Side-chain replacements in an antibody Fv directed at a VRR-NUC domain-containing protein

A surface that mixes opposite charges with exposed backbone poses a difficult chemical problem, because a binder must compensate for the water it strips from each polar group. The site examined here, on a VRR-NUC domain-containing protein from Lactobacillales, set an acidic helix beside a short strand and loops bearing arginine, aspartate and isoleucine. All target–binder structures were computer models, and the outcomes drawn from them were predictions rather than measurements.

Target sequence: MESEHSVQSNIMMELSKSGCTVFRSNAGKVRTYDGRNIVLFPKGTPDLLGFRHADGKMFFVEVKNDIGRLRPDQIRFAKFIRQFPVLYGVARSVDDALEIIEGK

Starting Fv: VH: EVQLVQSGAEVKKPGSSVKVSCKASGGTRRLGRISWVRQAPGQGLEWMGVITSSSGTTNYAQKFQGRVTITADESTSTAYMELSSLRSEDTAVYYCARRRASSLALDSWGQGTLVTVSS VL: NFMLTQPHSVSESPGKTVTISCTRSSGSIDSGIVQWYQQRPGSAPTTVIYELNLRPSGVPDRFSGSIDSSSNSASLTISGLKTEDEADYYCQSSDSSLGTRVFGGGTKLTVL

Here is the predicted structure of the unmutated complex.
Amino acid sequence: MESEHSVQSNIMMELSKSGCTVFRSNAGKVRTYDGRNIVLFPKGTPDLLGFRHADGKMFFVEVKNDIGRLRPDQIRFAKFIRQFPVLYGVARSVDDALEIIEGK
Amino acid sequence: EVQLVQSGAEVKKPGSSVKVSCKASGGTRRLGRISWVRQAPGQGLEWMGVITSSSGTTNYAQKFQGRVTITADESTSTAYMELSSLRSEDTAVYYCARRRASSLALDSWGQGTLVTVSS
Amino acid sequence: NFMLTQPHSVSESPGKTVTISCTRSSGSIDSGIVQWYQQRPGSAPTTVIYELNLRPSGVPDRFSGSIDSSSNSASLTISGLKTEDEADYYCQSSDSSLGTRVFGGGTKLTVL
């Protein structure tokens, strides 16, 4: 079974070749060496986000391996984002990711 | 949406091979991940295998290891399933099925191809 | 490897509720994601429940899916039965170690 990190890396590489700018999100908090917390993206933010060059349309791509389920915070994000004209989907392969960014 | 159209019915003799095609059209026309599922008369669905078109990687059900070969050609948007050493119990309707992104369900199915194996 | 066991047939009257079980033979039902398919005679299957309990567009909300970890099973529940619900129903889950899918044996639903 391919890891989610490996699936994510392959997707980022192929989306970058396919007329997209893609970024990896980091969610949660990190603690600095001096004890401060830095708040990152909220829990539930998809692993990948970016925009399609052709029209500037924003996308969010949640990455899972073949058996990965969405966590409750990820489900809430999905329900929320479907209200807006952005691309959203769950990708378990490069094929999935390409299909998501080719949407309307 | 993506639509799958399969090749026509075939009658085969025991010991021969059959190759069924499955062409994707509409939507993105991407094959993506194509599964093959068969159904013998009066029986249930039996999953045979899958191809991941981007890598060419296949996974087969243990029952069909060594007899089934699944291939894909994205340039023609067509997947193929070949089953060798046919026996009478291989008589079935053979379906190709595709899942779209964001879903684990096989939610696009071909019309089915009847393969009859008889002497 | 595992099997998914369904009852061979179930029947119920229009307007009533039926539940079709899908029991996993080895490993936990929680380790795979369960889908449900409907198949009418002469037709390819169509999805009625995916990813445990989600419905595709066009599937009425009287179709629902659930999991019971204690019995190691998934269930499809159809309330307010209609005559058009008469069909064969299959559960399906995945074997992640092999990258394969497994179908249950199927259940014939008769609406009398």

Binder residues carry the prefix H: (heavy chain) or L: (light chain), target residues have no prefix, and numbering is sequential along each chain. In the starting model, the heavy chain met the acidic helix and paired with the backbone of V90, while the light chain lay against the loop containing I67 and R69. Each mutant was compared with the parent sequence, meaning the best design up to that point.

H:R29→K + L:I33→Y, in CDR-H1 and CDR-L1, was predicted to boost binding. H:K29 rested against E102, whereas the arginine had lacked a stable partner, and neighbouring H:R30 shifted its packing from E102 to D95. L:Y33 preserved the isoleucine's contact with R69 and added a hydrogen bond to the L70 backbone, plausibly because its ring carried a hydroxyl farther into the site. Either replacement could have produced the gain, and both were carried forward.

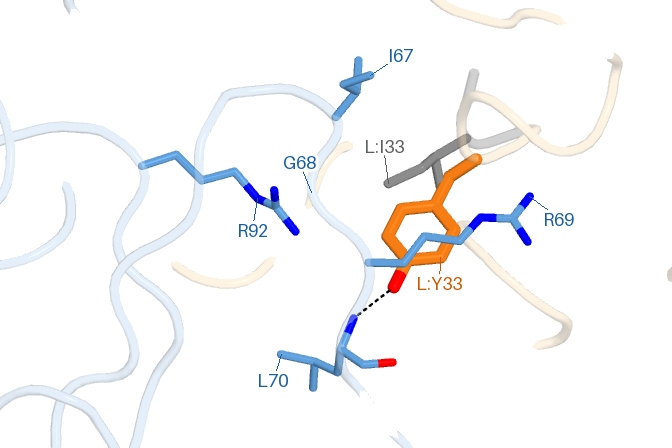
L:I33→Y beside target residues I67–L70 and R92, with the old side chain in gray, the new one in orange and the target in blue. Throughout, dashed lines are the polar contacts of just the one model drawn; the description keeps to bonds found in a majority of the models.

With L:G32→N in CDR-L1, predicted affinity increased greatly. The glycine had only grazed R69, the asparagine grazed both I67 and R69, and L:S96 lost its contact with I67. These small differences did not explain so large a gain, although replacing a flexible glycine may have steadied the loop. This mutant became the parent sequence.

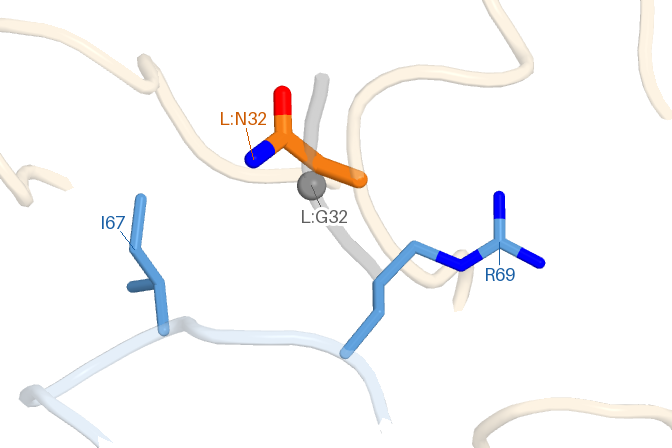
L:G32→N with target residues I67 and R69.

The CDR-L1 pair L:S31→E + L:Y33→E was predicted to diminish binding sharply. Position L:31 remained at the fringe of R69. L:E33 formed a salt bridge with R69 but gave up the bond to the L70 backbone, while H:S102 gained contact with G89. An exposed ion pair may have been poor compensation for the tyrosine, though the two replacements were not separated. Neither was kept.

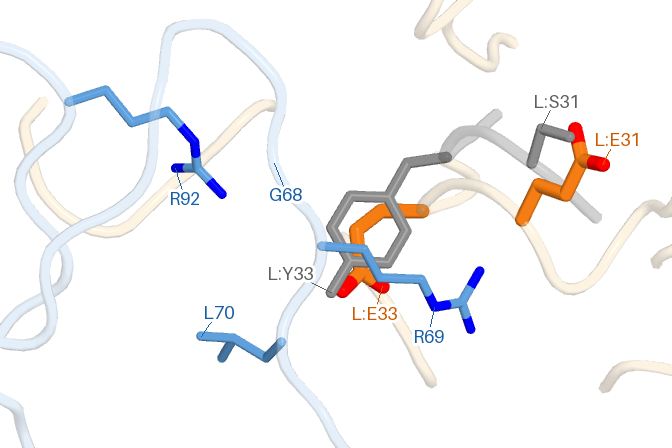
L:S31→E + L:Y33→E with target residues G68, R69, L70 and R92.

The modelled interface deteriorated with L:S94→T in CDR-L3. Serine had sat snugly against I67, whereas threonine made only marginal contact. Its added methyl group may have been hard to accommodate so near the backbone, and serine was retained.

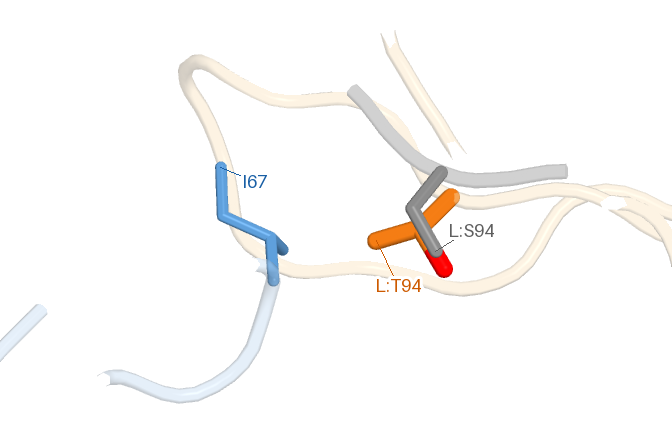
L:S94→T next to target residue I67.

H:S54→E, in CDR-H2, was predicted to be very harmful. Serine had hydrogen-bonded to D95 through both its backbone and its hydroxyl. Glutamate instead lay against V94 and D95 and bonded to their backbone, and H:S102 picked up contact with G89. The new carboxylate sat close to that of D95, so repulsion probably compounded the loss of the serine's bonds.

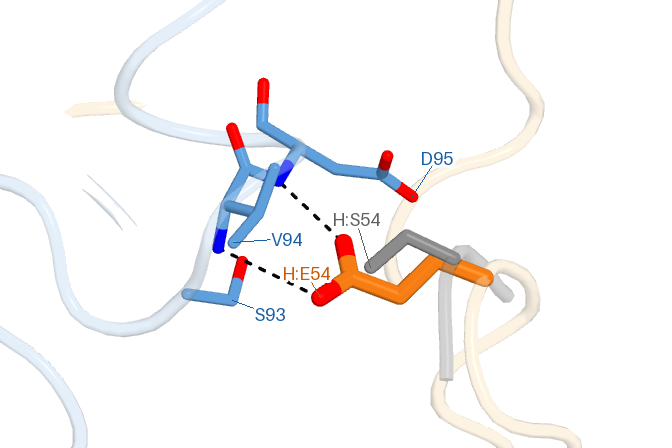
H:S54→E with target residues S93, V94 and D95.

Predicted affinity decreased steeply for L:Y33→H in CDR-L1. Histidine touched I67 and R69 and hydrogen-bonded to R69 and to the backbone of I67 and G68, but the bond to L70 disappeared. So did the contacts of H:K29 with E102 and L:S94 with I67. The shorter ring apparently engaged the loop in a less favorable arrangement, despite its new polar partners.

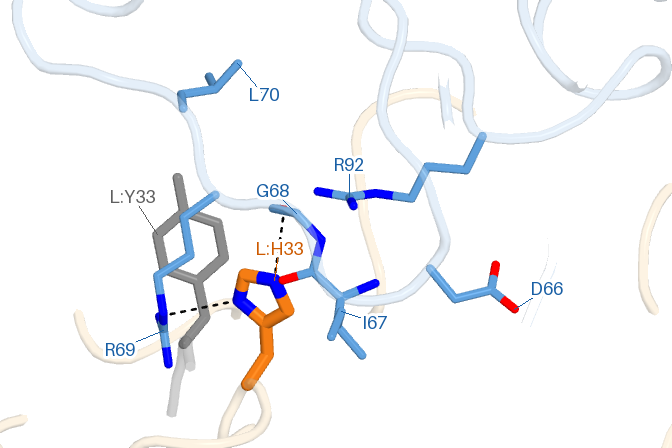
L:Y33→H with target residues D66–L70 and R92.

In CDR-H1, H:R30→Y was predicted to diminish binding. Tyrosine maintained the contact with L98 and leaned on E102, but could not reproduce the arginine's salt bridge to that glutamate. H:K29 formed its own bridge to E102, which seemed an inadequate substitute. The parent sequence was unchanged.

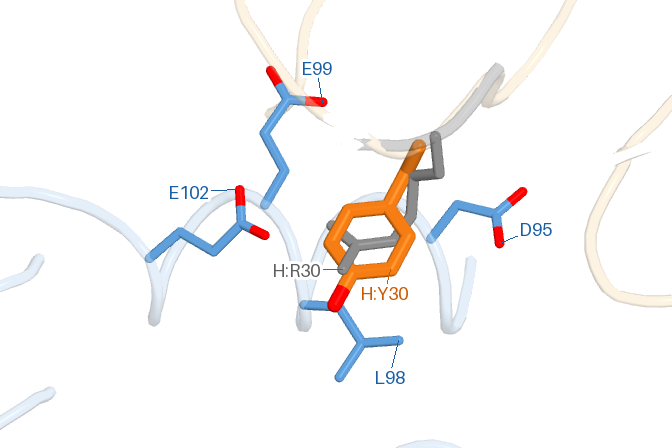
H:R30→Y with target residues D95, L98, E99 and E102.

H:L104→E in CDR-H3 caused the modelled interface to deteriorate severely. Leucine had lain against R92, and glutamate converted this contact into a salt bridge. However, H:R99 now stood near the like-charged R92, and H:K29 lost touch with E102. Nonpolar cover probably suited R92 better than a carboxylate that was costly to dehydrate beside a largely acidic surface.

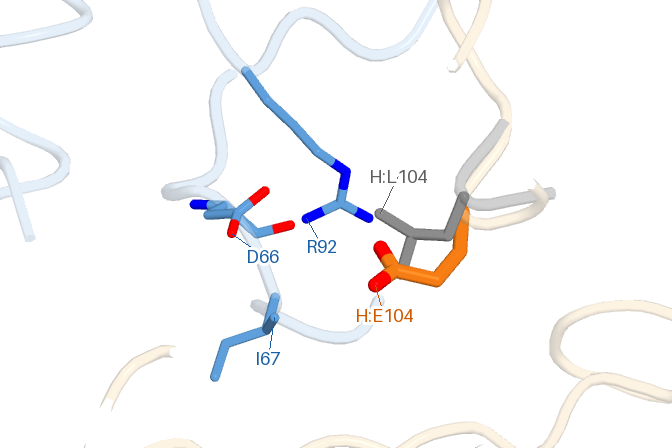
H:L104→E with target residues D66, I67 and R92.

The CDR-L3 replacement L:S94→I was predicted to be harmful. Although more hydrophobic than serine, isoleucine loosened the contact with I67. L:N32 gained a hydrogen bond to the I67 backbone, while H:K29 parted from E102. Together with the threonine mutant, this suggested that β-branched side chains fitted poorly at L:94.

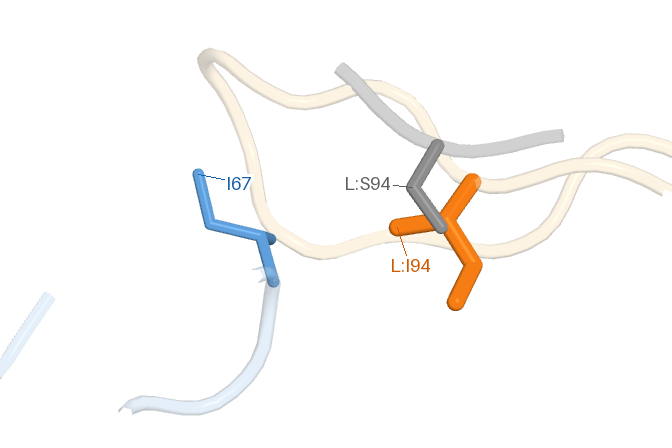
L:S94→I next to target residue I67.

The modelled interface improved with H:R33→Y in CDR-H1. Arginine had formed a salt bridge with D66. Tyrosine hydrogen-bonded to that aspartate instead, settled against D66 and S93, and also bonded to the R92 backbone. A rigid ring linking two target loops apparently offered more than the flexible ion pair had. The replacement entered the parent sequence.

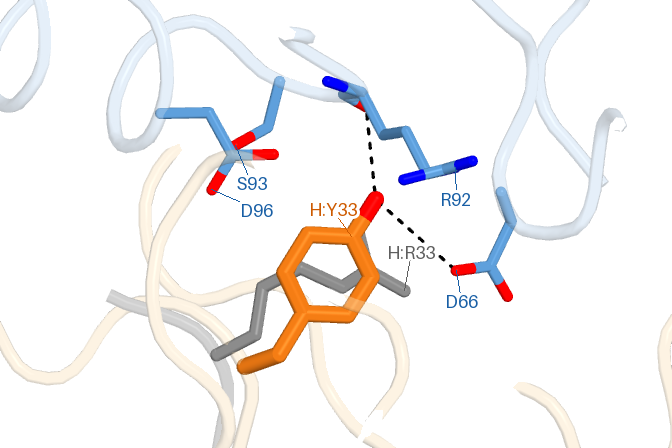
H:R33→Y with target residues D66, R92, S93 and D96.

L:S31→W, in CDR-L1, was predicted to be harmless but brought no advantage. Like serine, tryptophan merely brushed R69. Tolerance of so much added bulk suggested that this position faced mostly solvent, and the serine was kept.

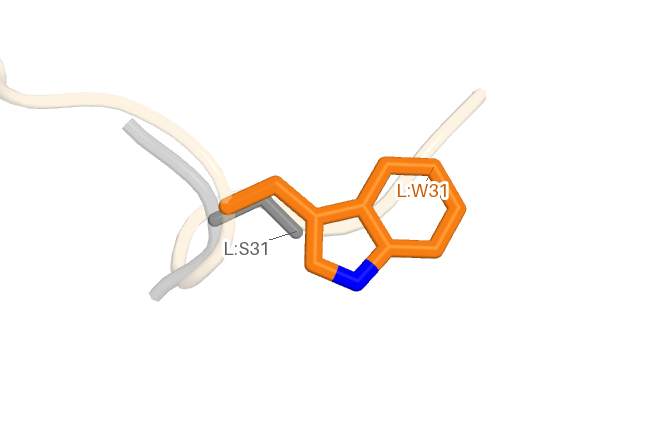
L:S31→W, with no target residue near enough to be drawn.

For H:R30→K in CDR-H1, predicted affinity decreased greatly. Arginine had stretched across D95 and L98 and paired with E102, whereas lysine held no persistent contact. The hydrogen bonds from H:Y33 to D66 and from the H:A101 backbone to E99 were also lost, although H:R99 gained contact with R92. Positive charge alone thus seemed insufficient without arginine's longer reach and flat guanidinium group.

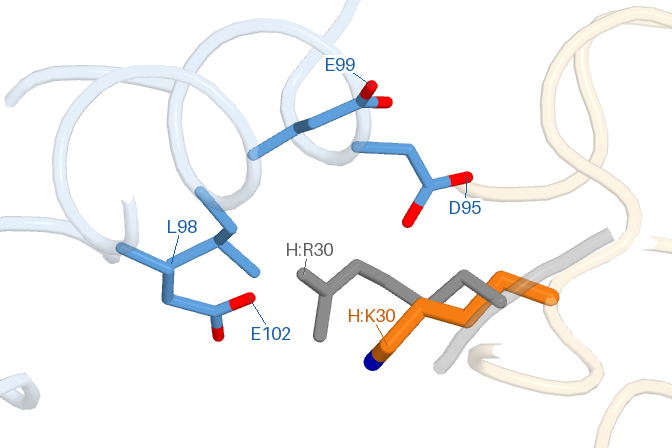
H:R30→K with target residues D95, L98, E99 and E102.

H:S53→Y + L:Y33→F, in CDR-H2 and CDR-L1, was predicted to diminish binding strongly. Position H:53 lost its faint contact with D95. L:F33 still lay against R69 but had no hydroxyl to offer the L70 backbone. Elsewhere, H:Y33 disengaged from D66, and framework residue H:E74 was no longer near the like-charged D95. The missing hydroxyl was a plausible cause, but the added bulk at H:53 could also have been responsible.

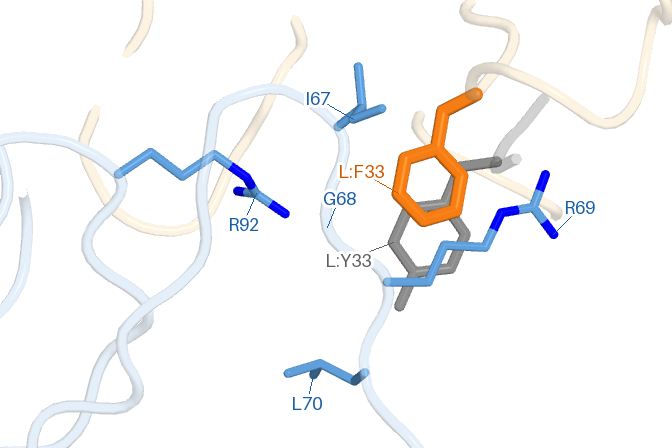
L:Y33→F with target residues I67–L70 and R92.

Predicted affinity decreased with L:G99→N in CDR-L3. Glycine had skimmed M1, D66 and I67, whereas asparagine pressed against M1 alone, and H:L104 lost its contact with I67. Introducing a side chain here may have disturbed the way the two CDR3 loops shared this part of the target.

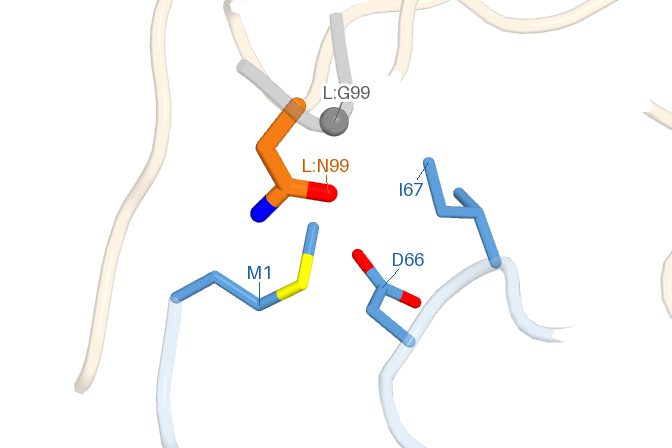
L:G99→N with target residues M1, D66 and I67.

H:S54→Y in CDR-H2 was predicted to be harmful. Tyrosine hydrogen-bonded to E14 and spread over E14, V94 and L98. Its backbone still bonded to D95, as that of H:S53 now did, but the serine hydroxyl's bond to D95 was gone and H:L104 separated from I67. As with glutamate, broader contact apparently failed to replace a small, well-placed hydroxyl.

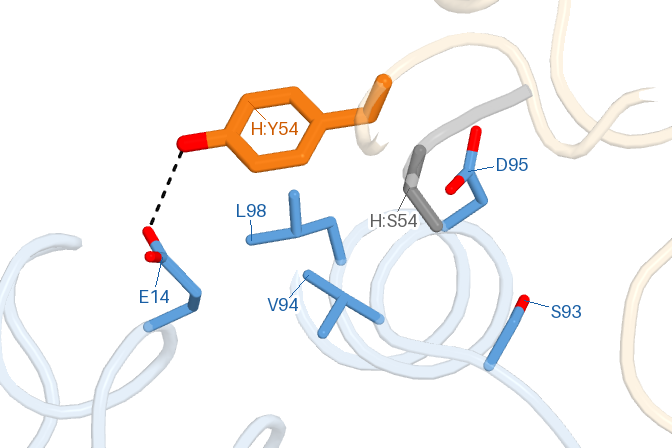
H:S54→Y with target residues E14, S93, V94, D95 and L98.

L:S97→K in CDR-L3 left predicted affinity essentially unchanged. Both side chains made only glancing contact with M1, and the added charge found no acidic partner, consistent with a peripheral position. The replacement was not carried forward.

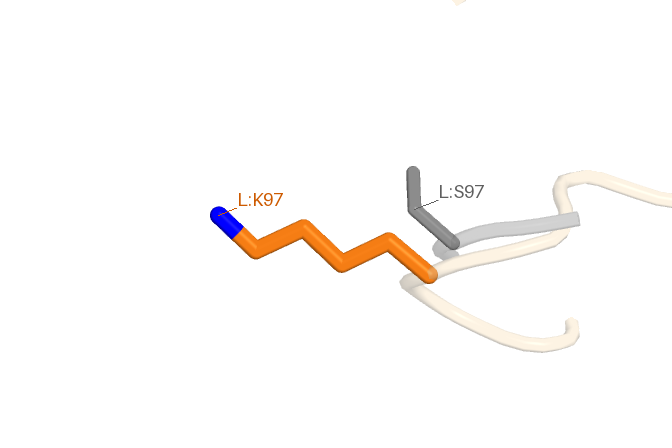
L:S97→K, with no target residue close enough to appear.

With L:Y33→R in CDR-L1, the modelled interface deteriorated sharply. Arginine stayed against R69 but brought like charges together and forfeited the bond to the L70 backbone. H:L104 and L:S94 lost contact with I67, which L:S96 now touched, and H:Y33 no longer rested on D66. Repulsion probably added to the cost of removing the tyrosine, and the parent sequence stood.

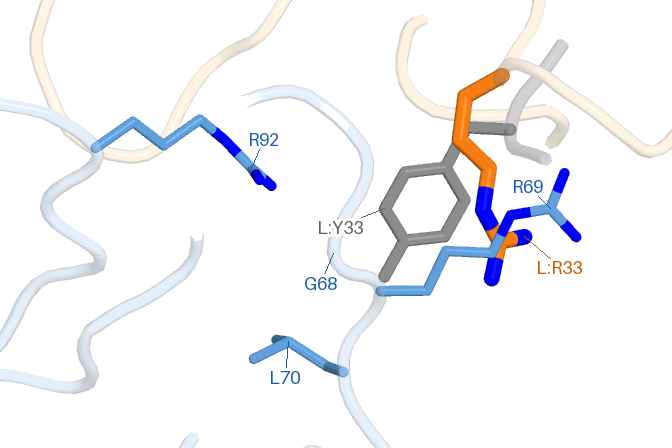
L:Y33→R with target residues G68, R69, L70 and R92.

The best design overall carried H:R29→K + H:R33→Y + L:G32→N + L:I33→Y. Its predicted affinity was far higher than that of the starting Fv, and its interface was modelled with confidence.

Final Fv: VH: EVQLVQSGAEVKKPGSSVKVSCKASGGTKRLGYISWVRQAPGQGLEWMGVITSSSGTTNYAQKFQGRVTITADESTSTAYMELSSLRSEDTAVYYCARRRASSLALDSWGQGTLVTVSS VL: NFMLTQPHSVSESPGKTVTISCTRSSGSIDSNYVQWYQQRPGSAPTTVIYELNLRPSGVPDRFSGSIDSSSNSASLTISGLKTEDEADYYCQSSDSSLGTRVFGGGTKLTVL

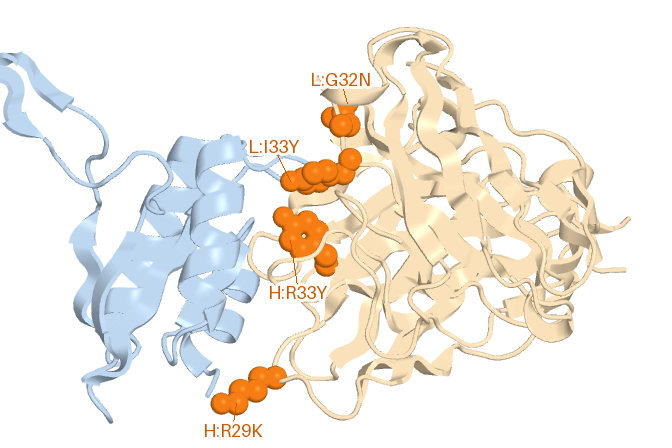
The whole final complex, with the target in pale blue, the binder in pale orange and the side chains that differ from the start as orange spheres.

Along the acidic helix, the predictions favored arginine at H:30 for E102, where neither lysine nor tyrosine sufficed, and a small hydroxyl at H:54 for D95. H:K29 also touched E102, though its contribution was never isolated. Several other positions supported the modelled interface but were not varied: H:R98, H:R99 and L:R101 formed salt bridges with E99, D96 and D66, respectively, H:A101 nestled against the helix, and H:S102 bonded to the V90 backbone.

Against the target's loops, the predictions favored tyrosines that combined packing with a hydrogen bond to backbone, at H:33 for D66 and R92 and at L:33 for R69 and L70. They also preferred leucine at H:104 against I67 and R92, asparagine over glycine at L:32, and the small residues L:S94 and L:G99, while L:31 and L:97 tolerated the larger side chains tried. They argued against placing an acid beside D95 or a base beside R69, against β-branching at L:94, and against trading a well-fitted uncharged side chain for a salt bridge to either target arginine.